Q: The target is a putative Pseudomonas acyl carrier protein: MNASVAQTCIESKVIALLSGYFPTSQGKIGRCSRLVEDLNVDSVDVVEIIIMLDEAFNVDLPPYQVEAWNSVSDIIHSVAAARGA

The starting antibody Fv, numbered sequentially along each chain, is: VH: QVQLQQPGAELVKPGASVKLSCKASGYTFTDYDMHWVKQRPGHGLEWIGEIDPEDGETNYNEKIQKKATLTADKSSSTAFMQLSSLTSEDSAVYYCARLSRSSLENVWGAGTTVTVSS VL: DILLTQSPAILSVSPGERVSFSCRASQSIWIGLHWYQQRTNGSPRLLIKYNLLSMSGIPSRFSGSGSGTDFTLSINSVESEDIANYYCQQEYEHPTTFGSGTKLEIK

Structure prediction before any mutation:
């Protein structure tokens, strides 16, 4: 097993969490989904997502990474980096 | 209930060292960093440093003279800060705190008042 | 390190007045700012996290506004129990830093 399998497990969990947070107002959420353009994420959403990810993965995400998020892929990378995967 | 217990006061002589304790309860001690904060009378809060109790990794405030050495004992769920070469400028209240950017739970100890007097 | 400047050092107001506490960062910290209350002989109490999220049990009269470099904590109708020192904290970058504080007094 290689690092790409661990990344895929994190990806699936992140997508599931985000799909639960954006229940019916969005289309299919994937790693390429754009936070602002596709999901209409605002500052309150970002704070809620940070808290949700901390609870799910036990991670403290660096604010400079969070500020730079543009897509779900960026969230996945931040979580993977915080977990050491 | 998450709690951080600190002794109330320590009286020390100039030039001496003191070791301050912070006993954690109500959570998994090794899952969160422990922070230490200094507050001199009439002054604000000054971050001293942090320790990861899991592996003992520390980060210190590089903008102040290093006086503190942070350690943690997993078996007793206790964090320690040793202050060395004490002067009157080290007289302050010293807090331990569990601070997390993403959690709704910030927990502060009641603080230990260190008095340095000759 | 990111410097946080709080001004004024002392605010003196009458009960029921609106008061605003200022915190200015030496560089943009986005929303990475928190507000604390500390009563005499008490430990710091977190009021607002990320300048937006009020902690459980915090009265609705407290609110945060601003972003980037200029942040404001407001109390829309001051009560006597609000007599305290108020501190801002940044957690945008390591190391975390605190402002010097603003003391609220009631006339």

A: All structures and binding outcomes here are computed, not measured.

Q: Light-chain Leu52 rests on target Ser43, Glu91 grazes target Pro63, and His94 has no steady contact. What happens to affinity with L52I, E91R and H94N?

A: Predicted affinity holds about steady, so the parent stays. Ile52 shifts to target Val44 and Val47, Arg91 grazes Asp60 and Pro63, and Asn94 remains unengaged. Heavy-chain Ser103 gains target Glu55 while Arg101 loses Pro63, so the changes may cancel.

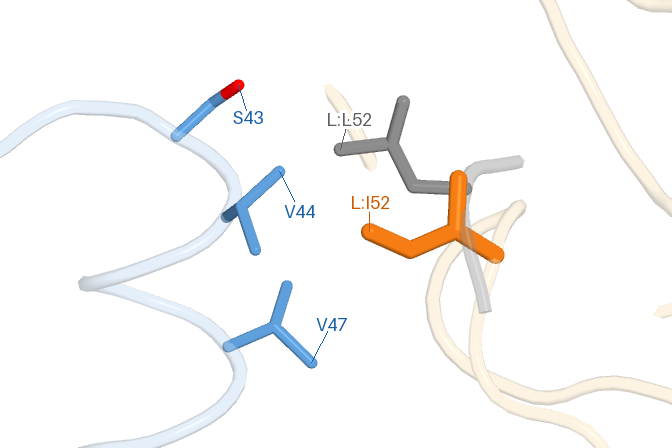
Light-chain L52I beside target Ser43, Val44 and Val47, with the old side chain gray, the new orange and the target blue. In every panel, a dashed line is a polar contact in that particular model; the text counts only contacts that most of the models share.

Q: Heavy-chain Arg101 lies against target Pro63; light-chain Ile31 brushes Val47, and Glu91 brushes Pro63. How do heavy-chain R101P and light-chain I31L and E91R rate?

A: Positive, the predictions say, and this becomes the parent. Pro101 and Arg91 skim target Asp60, Leu31 skims Ser43 and Val47, light-chain Trp30 gains Ile50, and heavy-chain Ser103 gains Glu55. Arginine plausibly suits Asp60 better than glutamate, though E91R brought no net gain alongside the previous mutations.

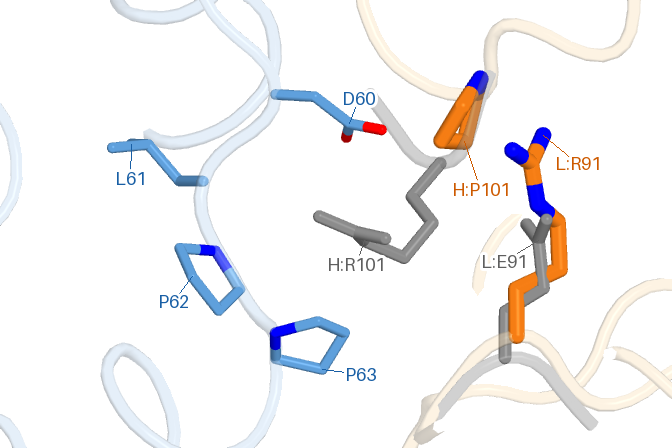
Heavy-chain R101P and light-chain E91R near target Asp60 and Pro63.

Q: Heavy-chain Ser103 meets target Glu55; light-chain Tyr50 covers Val47 and Ile50, and Leu52 meets Ser43. Which way does affinity move with heavy-chain S103P and light-chain Y50W and L52V?

A: Sharply downward in the prediction, with no reliable docking. Tryptophan may crowd the target helix, or proline may distort CDR-H3.

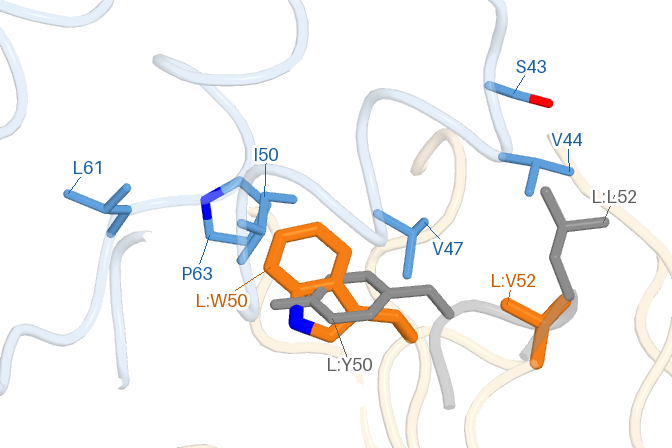
Light-chain Y50W and L52V near target Ser43, Val47 and Ile50.

Q: Light-chain Tyr50 covers target Val47 and Ile50, Arg91 skims Asp60 and Pro63, and Tyr92 lies on Pro63 and Tyr64 while hydrogen-bonding to Glu67. Do Y50K, R91K and Y92G damage the interface?

A: Yes, predicted binding suffers badly, and the complex becomes uncertain. Removing both aromatic rings probably strips cover from two hydrophobic patches.

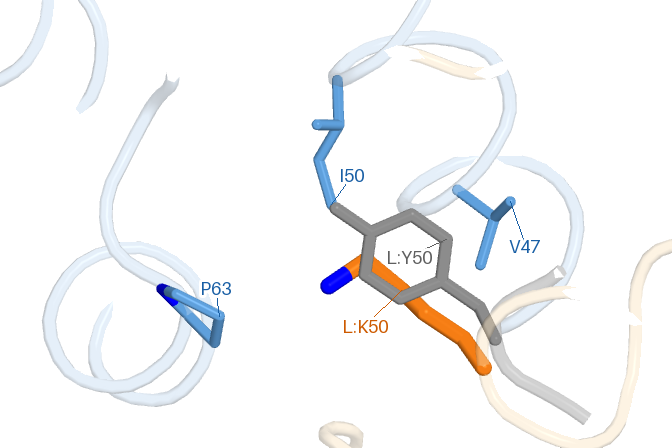
Light-chain Y50K, overlaid on the parent's pose, by target Val47, Ile50 and Pro63.

Q: Heavy-chain Asp31 grazes target Asn58; light-chain Leu31 grazes Ser43 and Val47, and Tyr50 sits on Val47 and Ile50. Do heavy-chain D31G and light-chain L31G and Y50L help or harm?

A: They harm modelled binding severely, leaving no trustworthy arrangement. Leucine may not replace the tyrosine's broad face, and the glycines could loosen their loops.

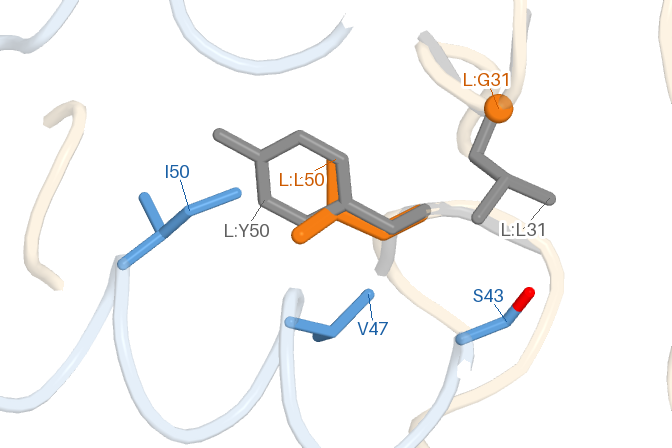
Light-chain Y50L and L31G, overlaid on the parent's pose, by target Ser43, Val47 and Ile50.

Q: Heavy-chain Met34 and light-chain Gly32 have no steady contact, and light-chain Leu52 touches target Ser43. Do heavy-chain M34I and light-chain G32A and L52I raise, lower or preserve binding?

A: They raise predicted binding, and all three carry forward. Ala32 meets target Pro63, and Ile52 spans Ser43, Val44 and Val47. Ile34 stays unengaged, and heavy-chain Ser103 loses its packing on target Glu55. Added nonpolar contact is the likely reason, though L52I also appeared in the neutral first round.

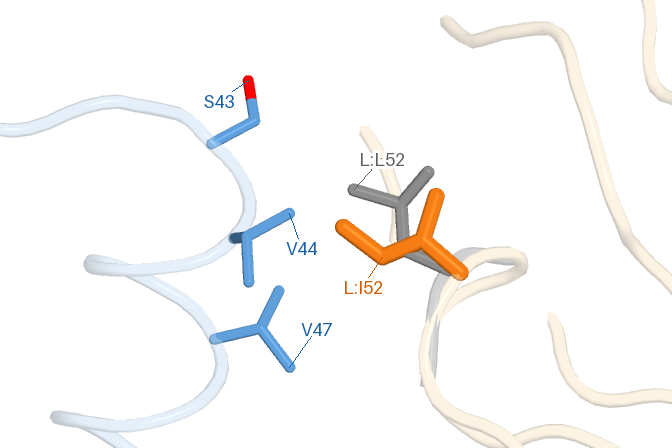
Light-chain L52I beside target Ser43, Val44 and Val47.

Q: Heavy-chain Ser100 and light-chain Ile29 now lack steady contacts, while light-chain Trp30 spans target Val46, Ile50, Pro63, Val66 and Glu67. What happens with heavy-chain S100D and light-chain I29V and W30F?

A: Predicted affinity falls steeply, with no dependable binding geometry. Phenylalanine may be too small for that patch, and Asp100 could be repelled by the acidic target.

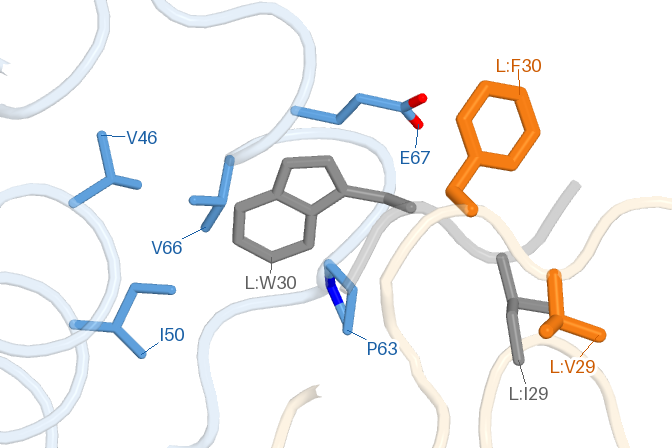
Light-chain W30F and I29V, overlaid on the parent's pose, by target Val46, Pro63 and Val66.

Q: Heavy-chain Tyr32 brushes target Asn58; light-chain Ala32 touches Pro63, and Arg91 now forms a salt bridge with Asp60. How do heavy-chain Y32I and light-chain A32K and R91I rate?

A: Strongly negative, most likely; the predicted placement is unreliable. Isoleucine cannot form the salt bridge, and lysine probably overfills alanine's space.

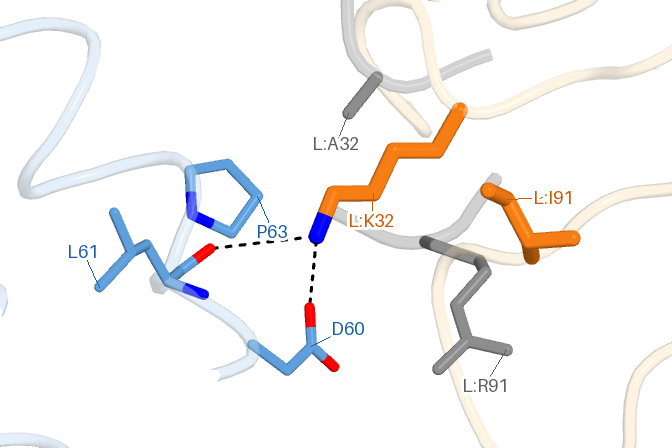
Light-chain A32K and R91I near target Asp60, Leu61 and Pro63.

Q: Heavy-chain Asp31 skims target Asn58; light-chain Ala32 meets Pro63, and Tyr92 engages Pro63, Tyr64 and Glu67. Where does affinity go with heavy-chain D31N and light-chain A32L and Y92G?

A: Far downward, as modelled, with no convincing complex. Glycine gives up tyrosine's packing and hydrogen bond, while leucine may crowd target Pro63.

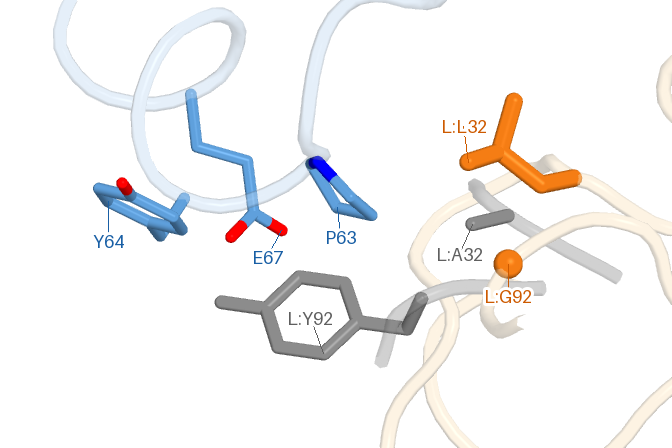
Light-chain Y92G and A32L near target Pro63, Tyr64 and Glu67.

Q: Heavy-chain Leu104 and light-chain Asn51 and Met55 make no steady target contact. Do heavy-chain L104G and light-chain N51S and M55E damage the interface?

A: No, predicted binding benefits, making this the parent. None of the new residues holds the target, but light-chain framework Lys49 now rests on target Ile51. The contacts explain little; the loops may settle differently.

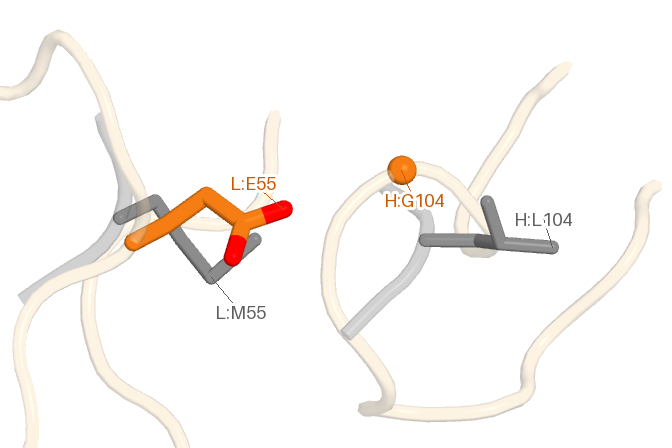
Heavy-chain L104G and light-chain M55E, with no target residue close enough to draw.

Q: Heavy-chain Tyr32 grazes target Asn58, and Ser103 grazes Ile51 and Glu55; light-chain Ser28 grazes Glu67. Do heavy-chain Y32D and S103F and light-chain S28T help or harm?

A: They harm predicted binding greatly. Phe103 presses on target Glu55, but Asp32 and Thr28 make no steady contact, and light-chain Tyr50 loses the parent's contact with target Ile51. Extra bulk may displace the helix, and extra negative charge may repel this acidic surface.

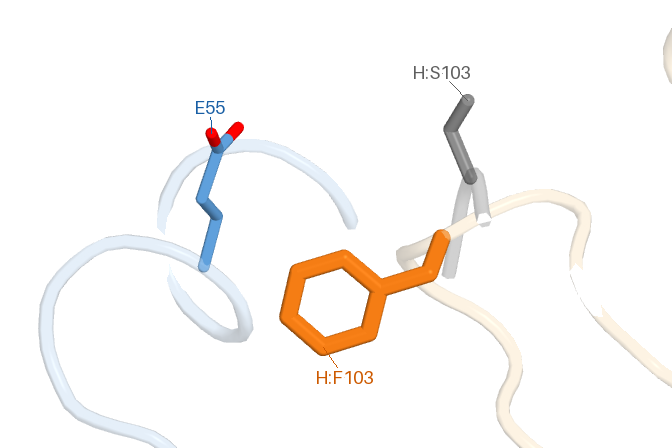
Heavy-chain S103F beside target Glu55.

Q: Heavy-chain Asp31 brushes target Asn58; light-chain Tyr50 covers Val47, Ile50 and Ile51, and Ile52 covers Ser43, Val44 and Val47. Do heavy-chain D31Y and light-chain Y50I and I52Y raise, lower or preserve binding?

A: They lower computed binding drastically, and the docking is uncertain. Swapping the ring and the branched side chain probably spoils their fit along the target helix.

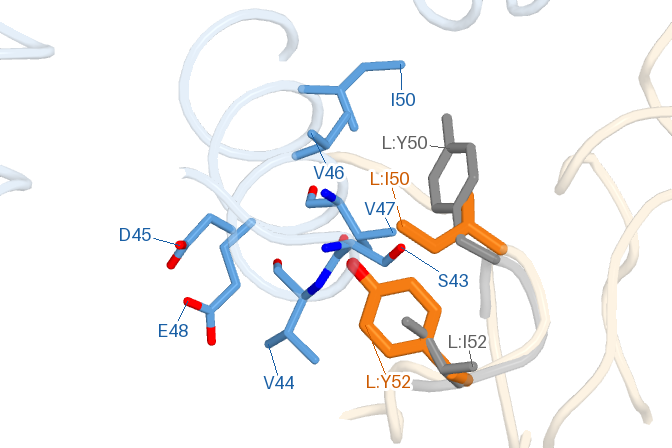
Light-chain Y50I and I52Y, overlaid on the parent's pose, by target Ser43, Val44, Val47 and Ile50.

Q: Heavy-chain Tyr32 skims target Asn58; light-chain Trp30 spans Val46, Pro63, Val66 and Glu67, and Arg91 pairs with Asp60. What happens with heavy-chain Y32D and light-chain W30F and R91E?

A: Predicted affinity drops a long way. Phe30 keeps only target Val66 and Glu67, Glu91 merely brushes Pro63, and Asp32 is unengaged. The smaller ring and lost salt bridge probably both matter.

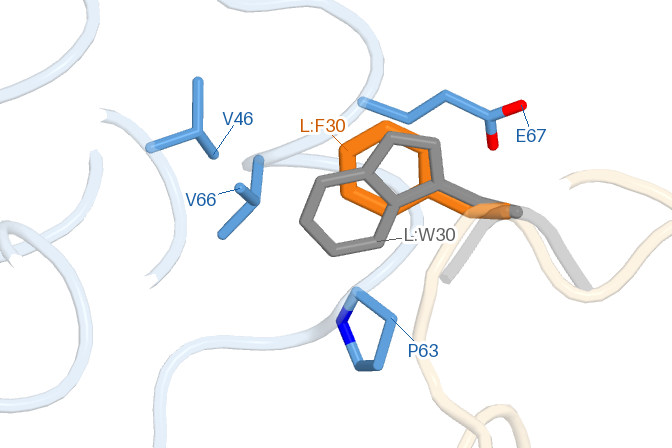
Light-chain W30F near target Val46, Pro63, Val66 and Glu67.

Q: Heavy-chain Ser102 grazes target Ile51, Asp54 and Glu55; light-chain Ser28 grazes Glu67, and Tyr92 engages Pro63, Tyr64 and Glu67. How do heavy-chain S102Q and light-chain S28G and Y92S rate?

A: Heavily negative, by prediction. Gln102 lies against target Asp54 and Glu55, but Gly28 loses contact and Ser92 only skims Pro63. Serine keeps a hydroxyl yet apparently lacks the reach to bond with Glu67.

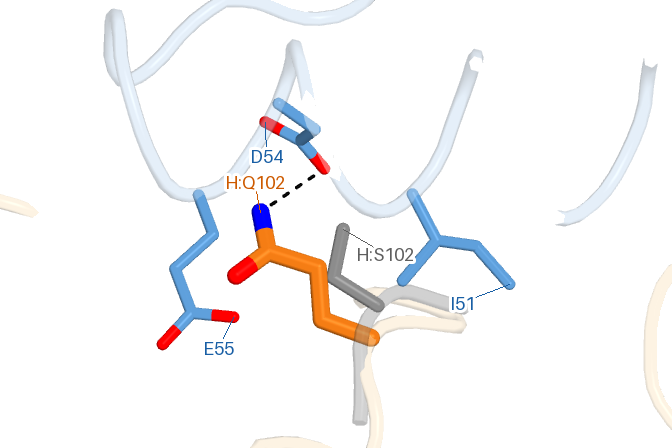
Heavy-chain S102Q beside target Ile51, Asp54 and Glu55.

Q: Heavy-chain Asp31 brushes target Asn58; light-chain Trp30 covers Val46, Pro63, Val66 and Glu67, and Leu31 brushes Ser43 and Val47. Which way does affinity move with heavy-chain D31Q and light-chain W30I and L31M?

A: Steeply downward in the model, with no credible placement. Isoleucine is hydrophobic but probably cannot match tryptophan's span.

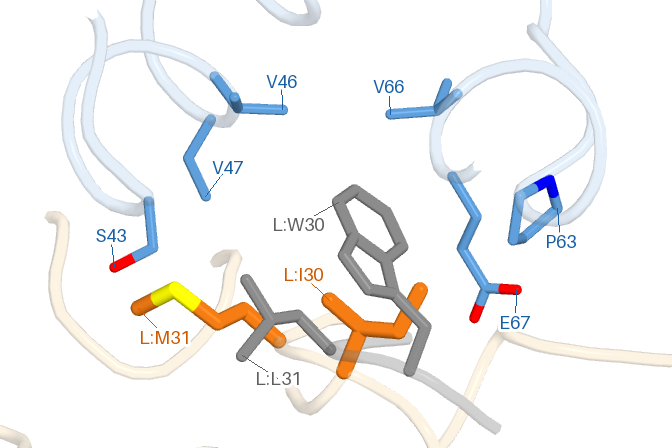
Light-chain W30I and L31M near target Val46, Val47, Pro63 and Val66.

Q: Light-chain Lys49 touches target Ile51, Ile52 covers Ser43, Val44 and Val47, and Tyr92 engages Pro63, Tyr64 and Glu67. Do K49R, I52Y and Y92L damage the interface?

A: Yes, binding is expected to suffer greatly, and no reliable complex emerges. Leucine cannot make tyrosine's hydrogen bond, and Tyr52 may be too bulky.

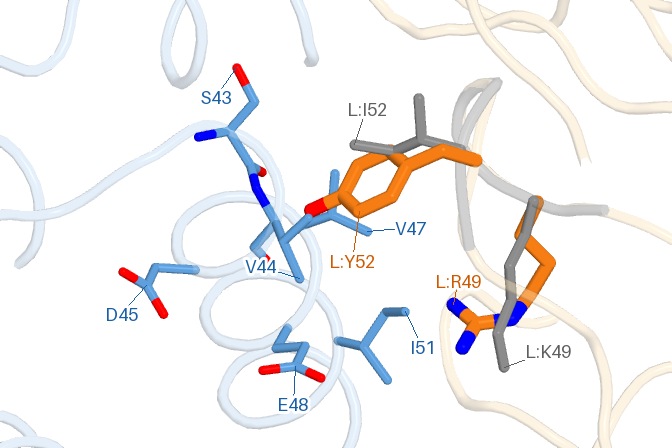
Light-chain I52Y and K49R, overlaid on the parent's pose, by target Ser43, Val44, Val47 and Ile51.

Q: Which design is best overall?

A: The round ten design, predicted to bind far better than the start, with a moderately confident interface. It carries heavy-chain M34I, R101P and L104G and light-chain I31L, G32A, N51S, L52I, M55E and E91R: VH: QVQLQQPGAELVKPGASVKLSCKASGYTFTDYDIHWVKQRPGHGLEWIGEIDPEDGETNYNEKIQKKATLTADKSSSTAFMQLSSLTSEDSAVYYCARLSPSSGENVWGAGTTVTVSS VL: DILLTQSPAILSVSPGERVSFSCRASQSIWLALHWYQQRTNGSPRLLIKYSILSESGIPSRFSGSGSGTDFTLSINSVESEDIANYYCQQRYEHPTTFGSGTKLEIK

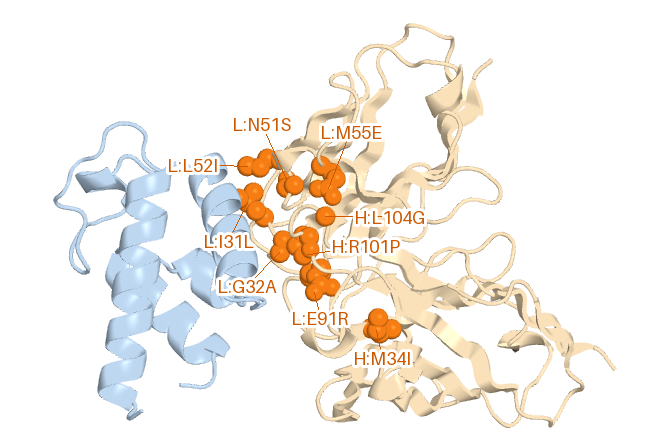
The whole final complex, target pale blue and binder pale orange, with side chains that differ from the start as orange spheres.

Q: What does this target want from a binder?

A: The predictions favor an interface carried by light-chain aromatics: Trp30 across target Val46, Pro63, Val66 and Glu67; Tyr50 on Val47, Ile50 and Ile51; and Tyr92 on Pro63 and Tyr64, hydrogen-bonding to Glu67. Around them, they favor small Ala32 against target Pro63, aliphatic Ile52 and Leu53 around Val47, Lys49 along Ile51, and positive Arg91 opposite Asp60.

They disfavor replacing those aromatics, putting long side chains at light-chain 32 or a ring at 52, and giving up Arg91. Mutations always came in groups, so each single-position preference remains an inference.